# Side-chain substitutions in a nanobody against an anti-sigma factor antagonist

The target is an anti-sigma factor antagonist from Methylococcales.

Target sequence: MGNAYESKRKQKETKMKFDERQEQKTIVIRPLEKRLDSYVAEELKVHMKNIVRNGHLHIVLDLSDVEFVDSSGLGAIIATLTALRPQGRLMVCGVSDNVLALFRLTRMDRLIPVMGDTDEALRAMSSE

Starting nanobody, numbered sequentially rather than by an antibody scheme: EVQLVESGGGLVQAGGSLRLSCVASGINVGDHLLAWYRQPPGNERDWVATIFLIFIDYADSVKGRFTVSRDNAKNTLYLQMNSLEPEDTATYYCWDYEHNIWGQGTLVTVSS

Folding the sequences together gives this model.
């Protein structure tokens, strides 16, 4: 039985999966991971930075599939804010009760608007 | 009224160290997302480091050499720069994410 599960978690070849779509000037990014933790946080950070480098300045991060976030996952989200600089906006949506409680405990909700779903987030992006 | 004032820049030889300060007013450095940027001569501003609560991140080019910290009692953000290289020559700015406010900058020149 070995350490097969540990080996899988250490392999960088396993890429995070995302569902992405463009809505006018906003890109909606949905990680298809249940956990945003130390095993995926660097890949998430790189992915989001590439989106910003490609000229996307309005991003909705849809966390509907995410059930758990740790400090590494939060760090990746904060890195996205820094990459957007003054020109861009980040909103999150679809946040579970457990993740929302973490956002409030860590004061992430002060930095990033938390919306109920993608439609609400897209409307907020448009009205700005 | 949010204001950020950088200081501590100067001329230093390669391999040397320097500590920059950013004194804030109108915000508390302990609970705002703050960052250091630098603008090399004739270039755009480049991100250096970010601090928010317990979260700290650095650009790859400065990891292991630069350390960001803050002193809440003095409402001051610091950038400790060690093992300086000529490519670190730039005007260094602090930035408050929430208000999109920059300081005036402090010039760091690293000579060979």

All structures here are predicted, and every binding outcome is computed from them rather than measured.

## 1. Leu33Gly

Leu33, in the nanobody's CDR1 loop, rests against target Leu111. The Leu33Gly variant is predicted to perform far worse than the starting design, which remains the incumbent, or best design so far. No reliable pose emerges. Glycine removes the hydrophobic side chain and loosens the backbone, and either could explain the loss.

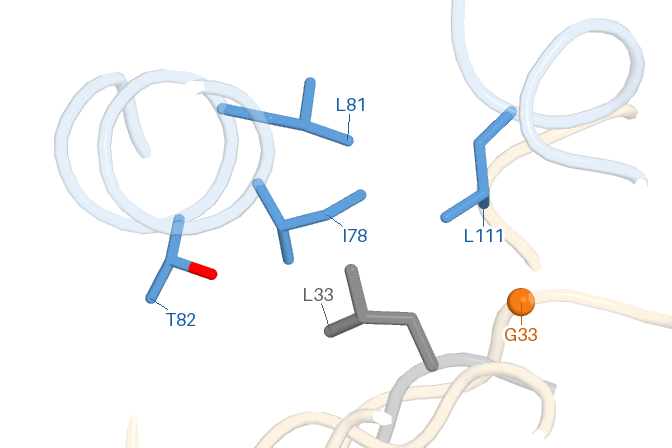
Leu33Gly, with the old side chain in gray, the new residue in orange, and target Ile78, Leu81, Thr82 and Leu111 in blue. The close-ups each come from a single predicted structure, whose polar contacts are dashed; the discussion ignores those that don't recur across predictions.

## 2. Glu98Asp

Glu98, in CDR3, only grazes target Arg110. Relative to the incumbent, Glu98Asp is expected to bind worse. The complex cannot be modelled with confidence, but since aspartate keeps the charge on a shorter side chain, reach may matter here.

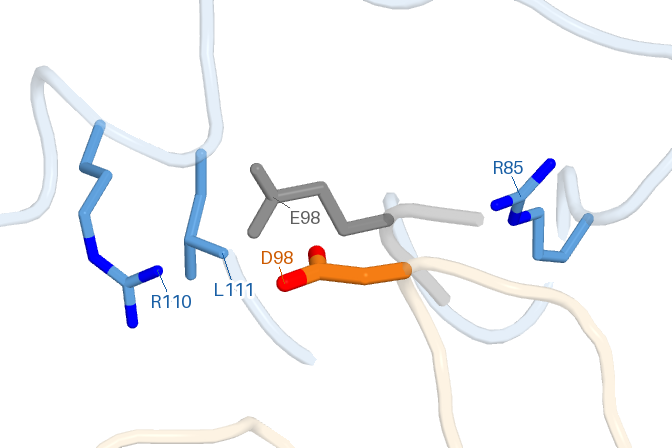
Glu98Asp beside target Arg85, Arg110 and Leu111.

## 3. His32Tyr

His32, in CDR1, makes marginal contact with target Arg110. The predicted effect of His32Tyr on binding is neutral, so histidine stays. Tyrosine likewise just brushes Arg110. Nanobody Glu98 gains packing against target Leu111 while nanobody Asp31 loses packing against target Arg107, changes that may cancel.

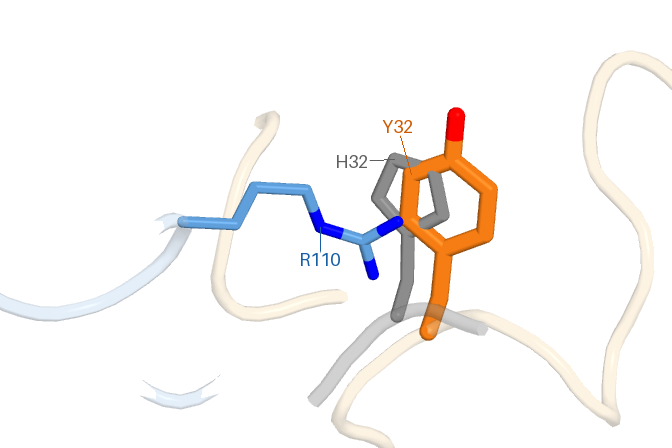
His32Tyr beside target Arg110.

## 4. Tyr97Trp

Tyr97, in CDR3, lies against target Leu81 and Leu111. Tyr97Trp leaves predicted binding about as it is and is not adopted. Tryptophan keeps those contacts, reaches target Arg85, and hydrogen-bonds to the Leu81 backbone and, through its own backbone, to Arg85. Losses elsewhere, including nanobody Leu33's contact with Leu111, may offset these gains.

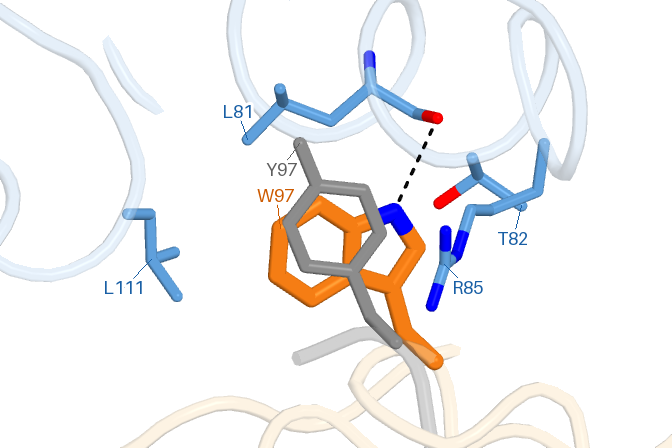
Tyr97Trp among target Leu81, Thr82, Arg85 and Leu111.

## 5. Asp57Phe

Asp57, in CDR2, forms a salt bridge with target Lys45. In the prediction, the Asp57Phe variant performs worse than the incumbent. Its placement on the target is uncertain. Phenylalanine cannot form a salt bridge, so the lost charge is a plausible cause, as is the added bulk.

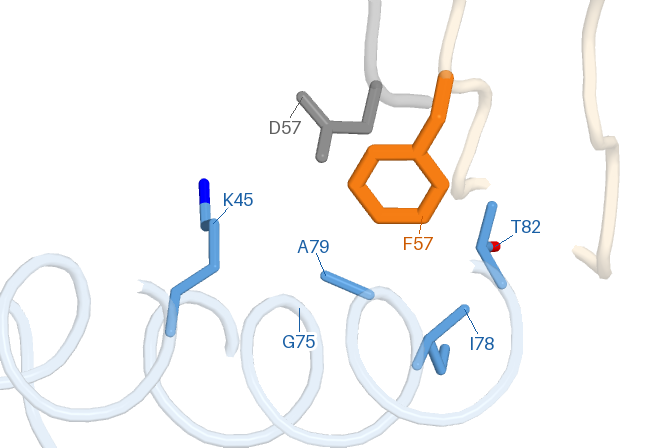
Asp57Phe with target Lys45, Gly75, Ile78, Ala79 and Thr82.

## 6. Asp31Leu

Asp31, in CDR1, lies against target Arg107 and pairs with its charge. Compared with the incumbent, Asp31Leu is predicted to bind worse. There is no dependable pose to inspect. Leucine is similarly branched but uncharged, which suggests that the carboxylate is what counts.

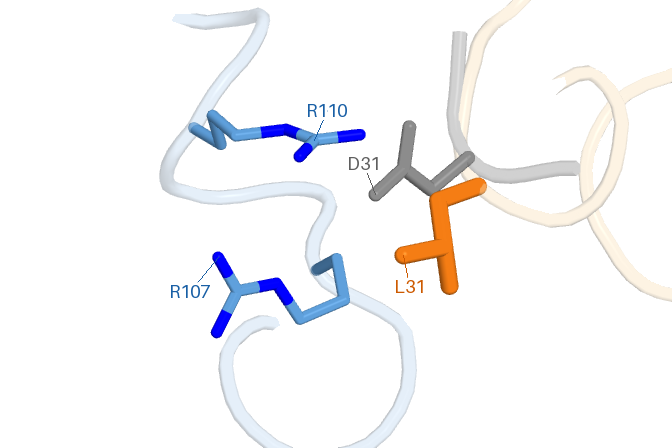
Asp31Leu beside target Arg107 and Arg110.

## 7. Phe52Val

Phe52, in CDR2, covers target Ile78 and Leu111. For Phe52Val, the computed verdict is unfavorable. The modelled arrangement is too uncertain to interpret, but valine is probably too short to span the hydrophobic surface that the ring covers.

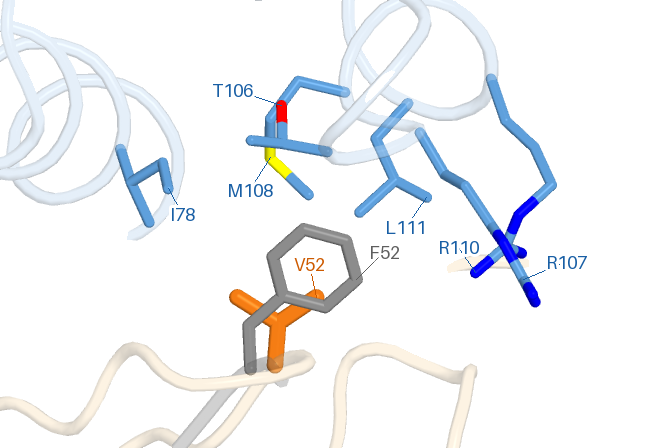
Phe52Val facing target Ile78, Thr106, Met108 and Leu111.

## 8. Trp95Asp

Trp95, in CDR3, leans on target Arg85. Trp95Asp strengthens predicted binding, and this design becomes the incumbent. Aspartate still touches Arg85 and adds a salt bridge to it. Nanobody Asn100 now hydrogen-bonds to the same arginine, and nanobody Leu33 reaches target Ile78. The positive guanidinium group apparently favors an opposite charge here over a large ring.

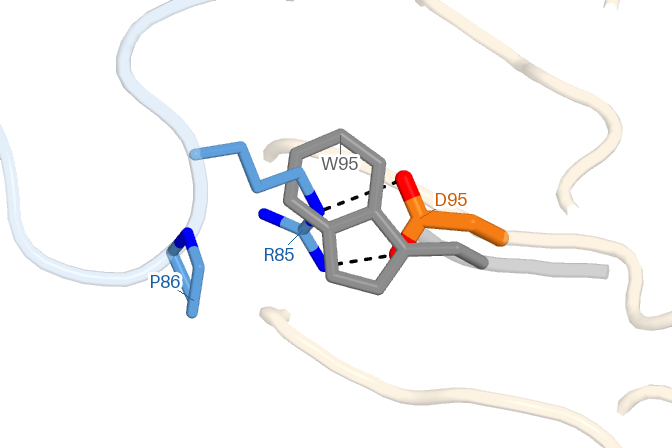
Trp95Asp beside target Arg85 and Pro86.

## 9. Phe55Thr

In the incumbent, CDR2 residue Phe55 lies along a target helix at Ser71, Leu74, Gly75 and Ile78. The Phe55Thr variant is predicted to perform on par with the incumbent and is set aside. Threonine retains only the Gly75 contact, while nanobody Phe52 gains target Met108. That gain may compensate, and the ring at position 55 seems dispensable.

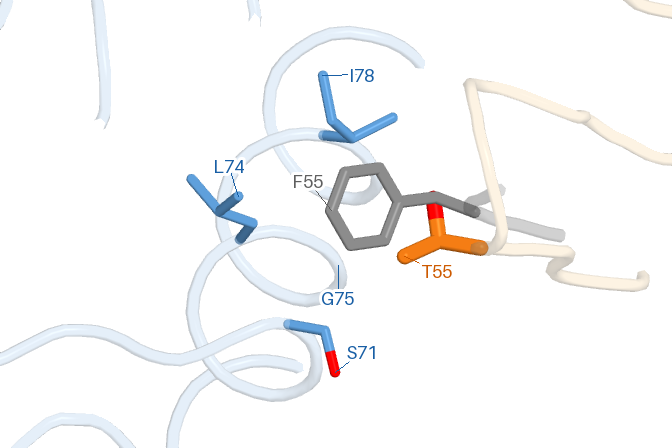
Phe55Thr along target Ser71, Leu74, Gly75 and Ile78.

## 10. Tyr97Leu

Nanobody Tyr97 now contacts target Leu81 and Arg85. Relative to the incumbent, Tyr97Leu is expected to bind worse. Leucine keeps these neighbors and adds target Thr82, but nanobody Asp31 loses its salt bridge to target Arg107, and nanobody Phe55 leaves target Ser71 and Leu74. A flat ring at position 97 may help seat the whole nanobody.

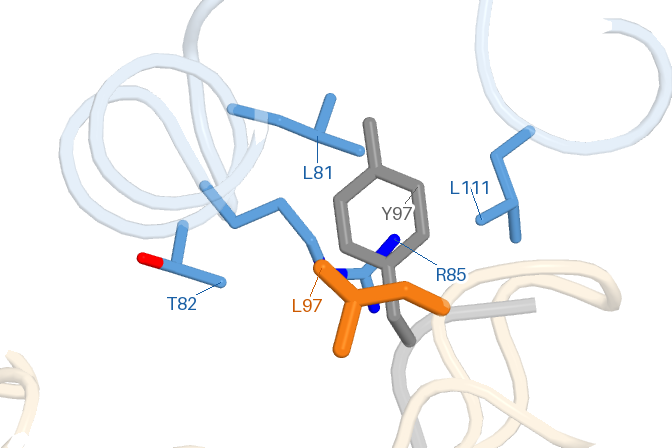
Tyr97Leu among target Leu81, Thr82, Arg85 and Leu111.

## 11. Phe55Ile

Nanobody Phe55 still touches target Ser71, Leu74, Gly75 and Ile78. The computed effect of Phe55Ile is favorable, and it joins Trp95Asp in the incumbent. Isoleucine contacts Ser71, Leu74 and Gly75, and nanobody Phe52 gains target Met108, although some contacts disappear, including a hydrogen bond from nanobody Tyr37 to the target's Thr82 backbone. Like threonine, isoleucine may leave Phe52 room to settle, while keeping more nonpolar surface against the helix.

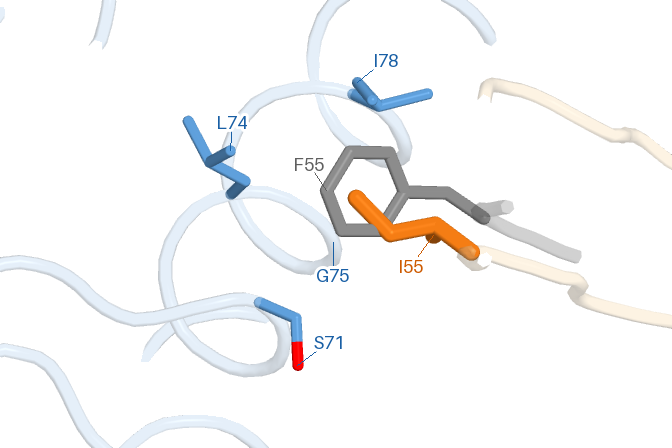
Phe55Ile along target Ser71, Leu74, Gly75 and Ile78.

## 12. Asp95Gln

Nanobody Asp95 holds a salt bridge to target Arg85. Asp95Gln greatly weakens predicted binding. Glutamine touches the arginine without pairing with its charge, and a salt bridge gained between nanobody Asp57 and target Lys49 does not rescue the design. With tryptophan and glutamine both trailing aspartate, negative charge looks like the important property.

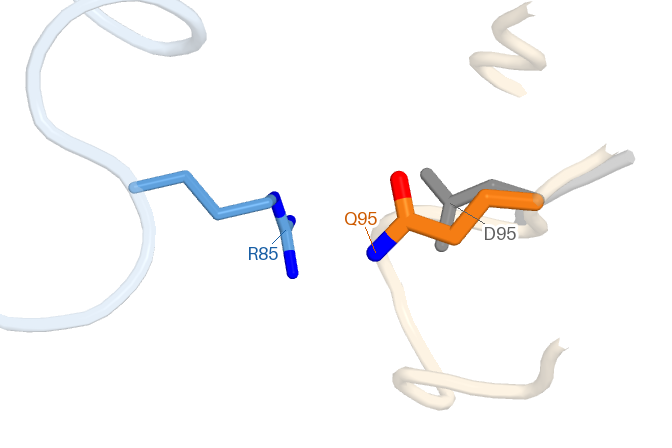
Asp95Gln beside target Arg85.

## 13. Thr50Tyr

Thr50, in CDR2, only skims target Ile78 and Thr82 in the incumbent. The Thr50Tyr variant is predicted to perform far worse. Tyrosine presses against both residues and hydrogen-bonds to the backbone of target Gly75, which nanobody Ile55 no longer touches. The contacts alone do not explain so large a drop, though the bulky ring may crowd the interface.

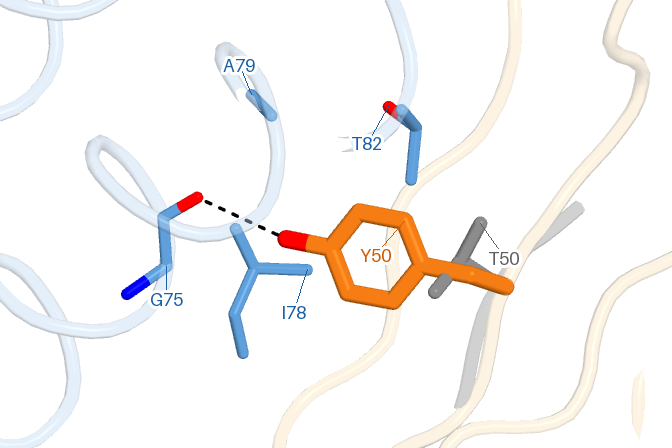
Thr50Tyr facing target Gly75, Ile78, Ala79 and Thr82.

## 14. Tyr97Leu with Ile55 present

In the current incumbent, Tyr97 contacts target Leu81, Arg85 and Leu111. In this setting too, Tyr97Leu is expected to bind worse. Leucine trades Leu111 for target Thr82, and nanobody Phe52 also leaves Leu111. New polar bonds from nanobody His32 and Glu98 to target Arg107 do not make up the difference, which again suggests that the ring is valuable.

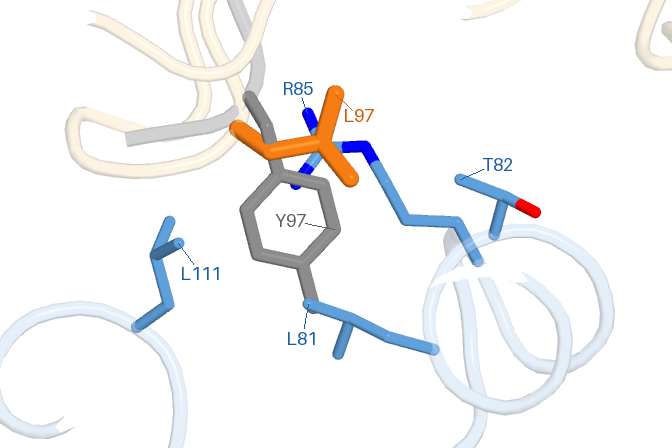
Tyr97Leu with target Leu81, Thr82, Arg85 and Leu111.

## 15. Tyr97Phe

Tyr97Phe removes just the hydroxyl from the nanobody ring that meets target Leu81, Arg85 and Leu111. The computed verdict is neutral, and tyrosine stays. Phenylalanine touches target Leu81, Thr82 and Arg85, just as leucine does, yet carries no evident penalty. Aromatic shape therefore seems to matter more than the hydroxyl.

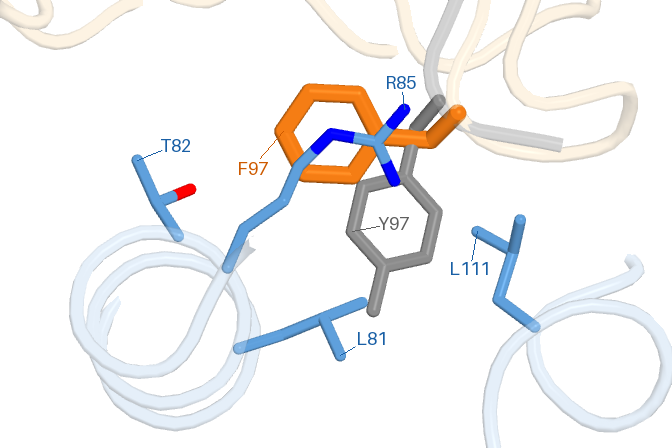
Tyr97Phe among target Leu81, Thr82, Arg85 and Leu111.

## 16. Asn100Ile

Asn100, in CDR3, hydrogen-bonds to target Arg85. Asn100Ile strengthens predicted binding and is carried into the incumbent. Isoleucine gives up that bond and hardly meets Arg85. However, nanobody Tyr97 gains packing and a hydrogen bond with target Thr82, and its backbone now bonds to Arg85. The benefit is probably indirect, arising from how the loop sits.

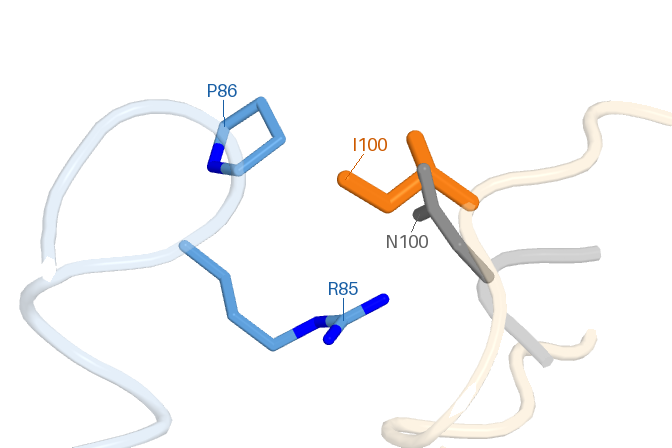
Asn100Ile beside target Arg85 and Pro86.

## 17. His32Asp

Nanobody His32 now has no consistent contact with the target. The His32Asp variant is predicted to perform worse than the incumbent. Aspartate forms a salt bridge with target Arg110, but nanobody Tyr97 loses its hold on target Thr82. The new pair may add too little to cover that loss, since nanobody Glu98 already engages Arg110.

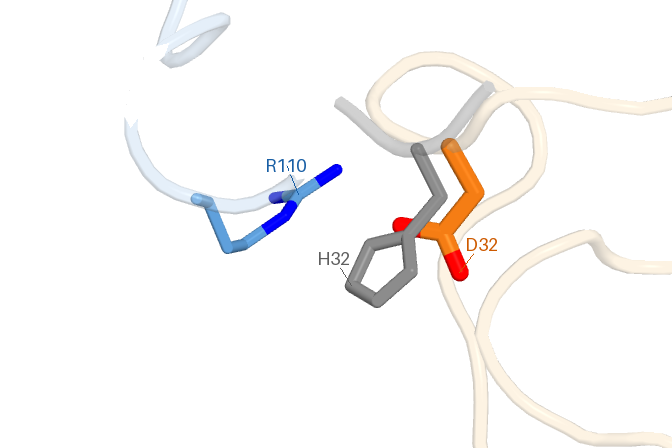
His32Asp beside target Arg110.

## 18. Tyr97Asn

Nanobody Tyr97 nestles against target Leu81, Thr82 and Arg85, with hydrogen bonds to Thr82 and Arg85. Relative to the incumbent, Tyr97Asn is expected to bind far worse. Asparagine touches and hydrogen-bonds to Arg85 alone, and nanobody Glu98 disengages from target Arg110 and Leu111. A small polar side chain probably can neither fill the ring's place nor support its neighbor.

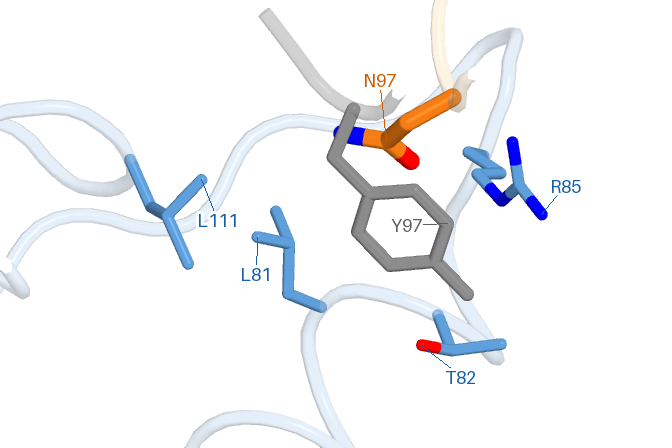
Tyr97Asn among target Leu81, Thr82, Arg85 and Leu111.

## What the target wants from a binder

The best design combines Phe55Ile, Trp95Asp and Asn100Ile. It has a confidently modelled interface and is predicted to bind far better than the starting nanobody.

Final sequence: EVQLVESGGGLVQAGGSLRLSCVASGINVGDHLLAWYRQPPGNERDWVATIFLIIIDYADSVKGRFTVSRDNAKNTLYLQMNSLEPEDTATYYCDDYEHIIWGQGTLVTVSS

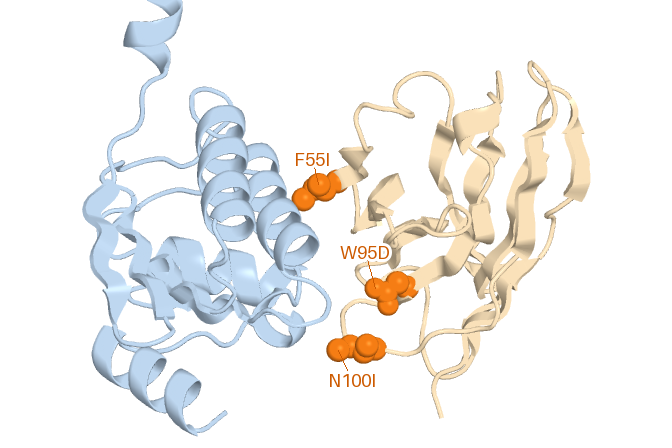
The final complex, with the target in pale blue, the nanobody in pale orange, and its substituted side chains Ile55, Asp95 and Ile100 as orange spheres.

The predictions favor hydrophobic side chains against the target's helices. Nanobody Leu33 meets target Ile78 and Leu111, nanobody Phe52 covers target Ile78, Thr106 and Met108, and nanobody Ile55 lies along target Ser71, Leu74 and Ile78. Nanobody position 97 does best with an aromatic ring against target Leu81, Thr82 and Arg85, and isoleucine at position 100 appears to help seat it.

They also favor acidic partners for the surrounding positive charges. Nanobody Asp31, Asp57, Asp95 and Glu98 pair with target Arg107, Lys45, Arg85 and Arg110, respectively.

In the nanobody, the predictions argue against shortening residues 33, 52 or 98, neutralizing 31, 57 or 95, and removing the ring at 97. They also disfavor tyrosine at 50 and aspartate at 32, each of which adds contacts of its own yet lowers predicted binding.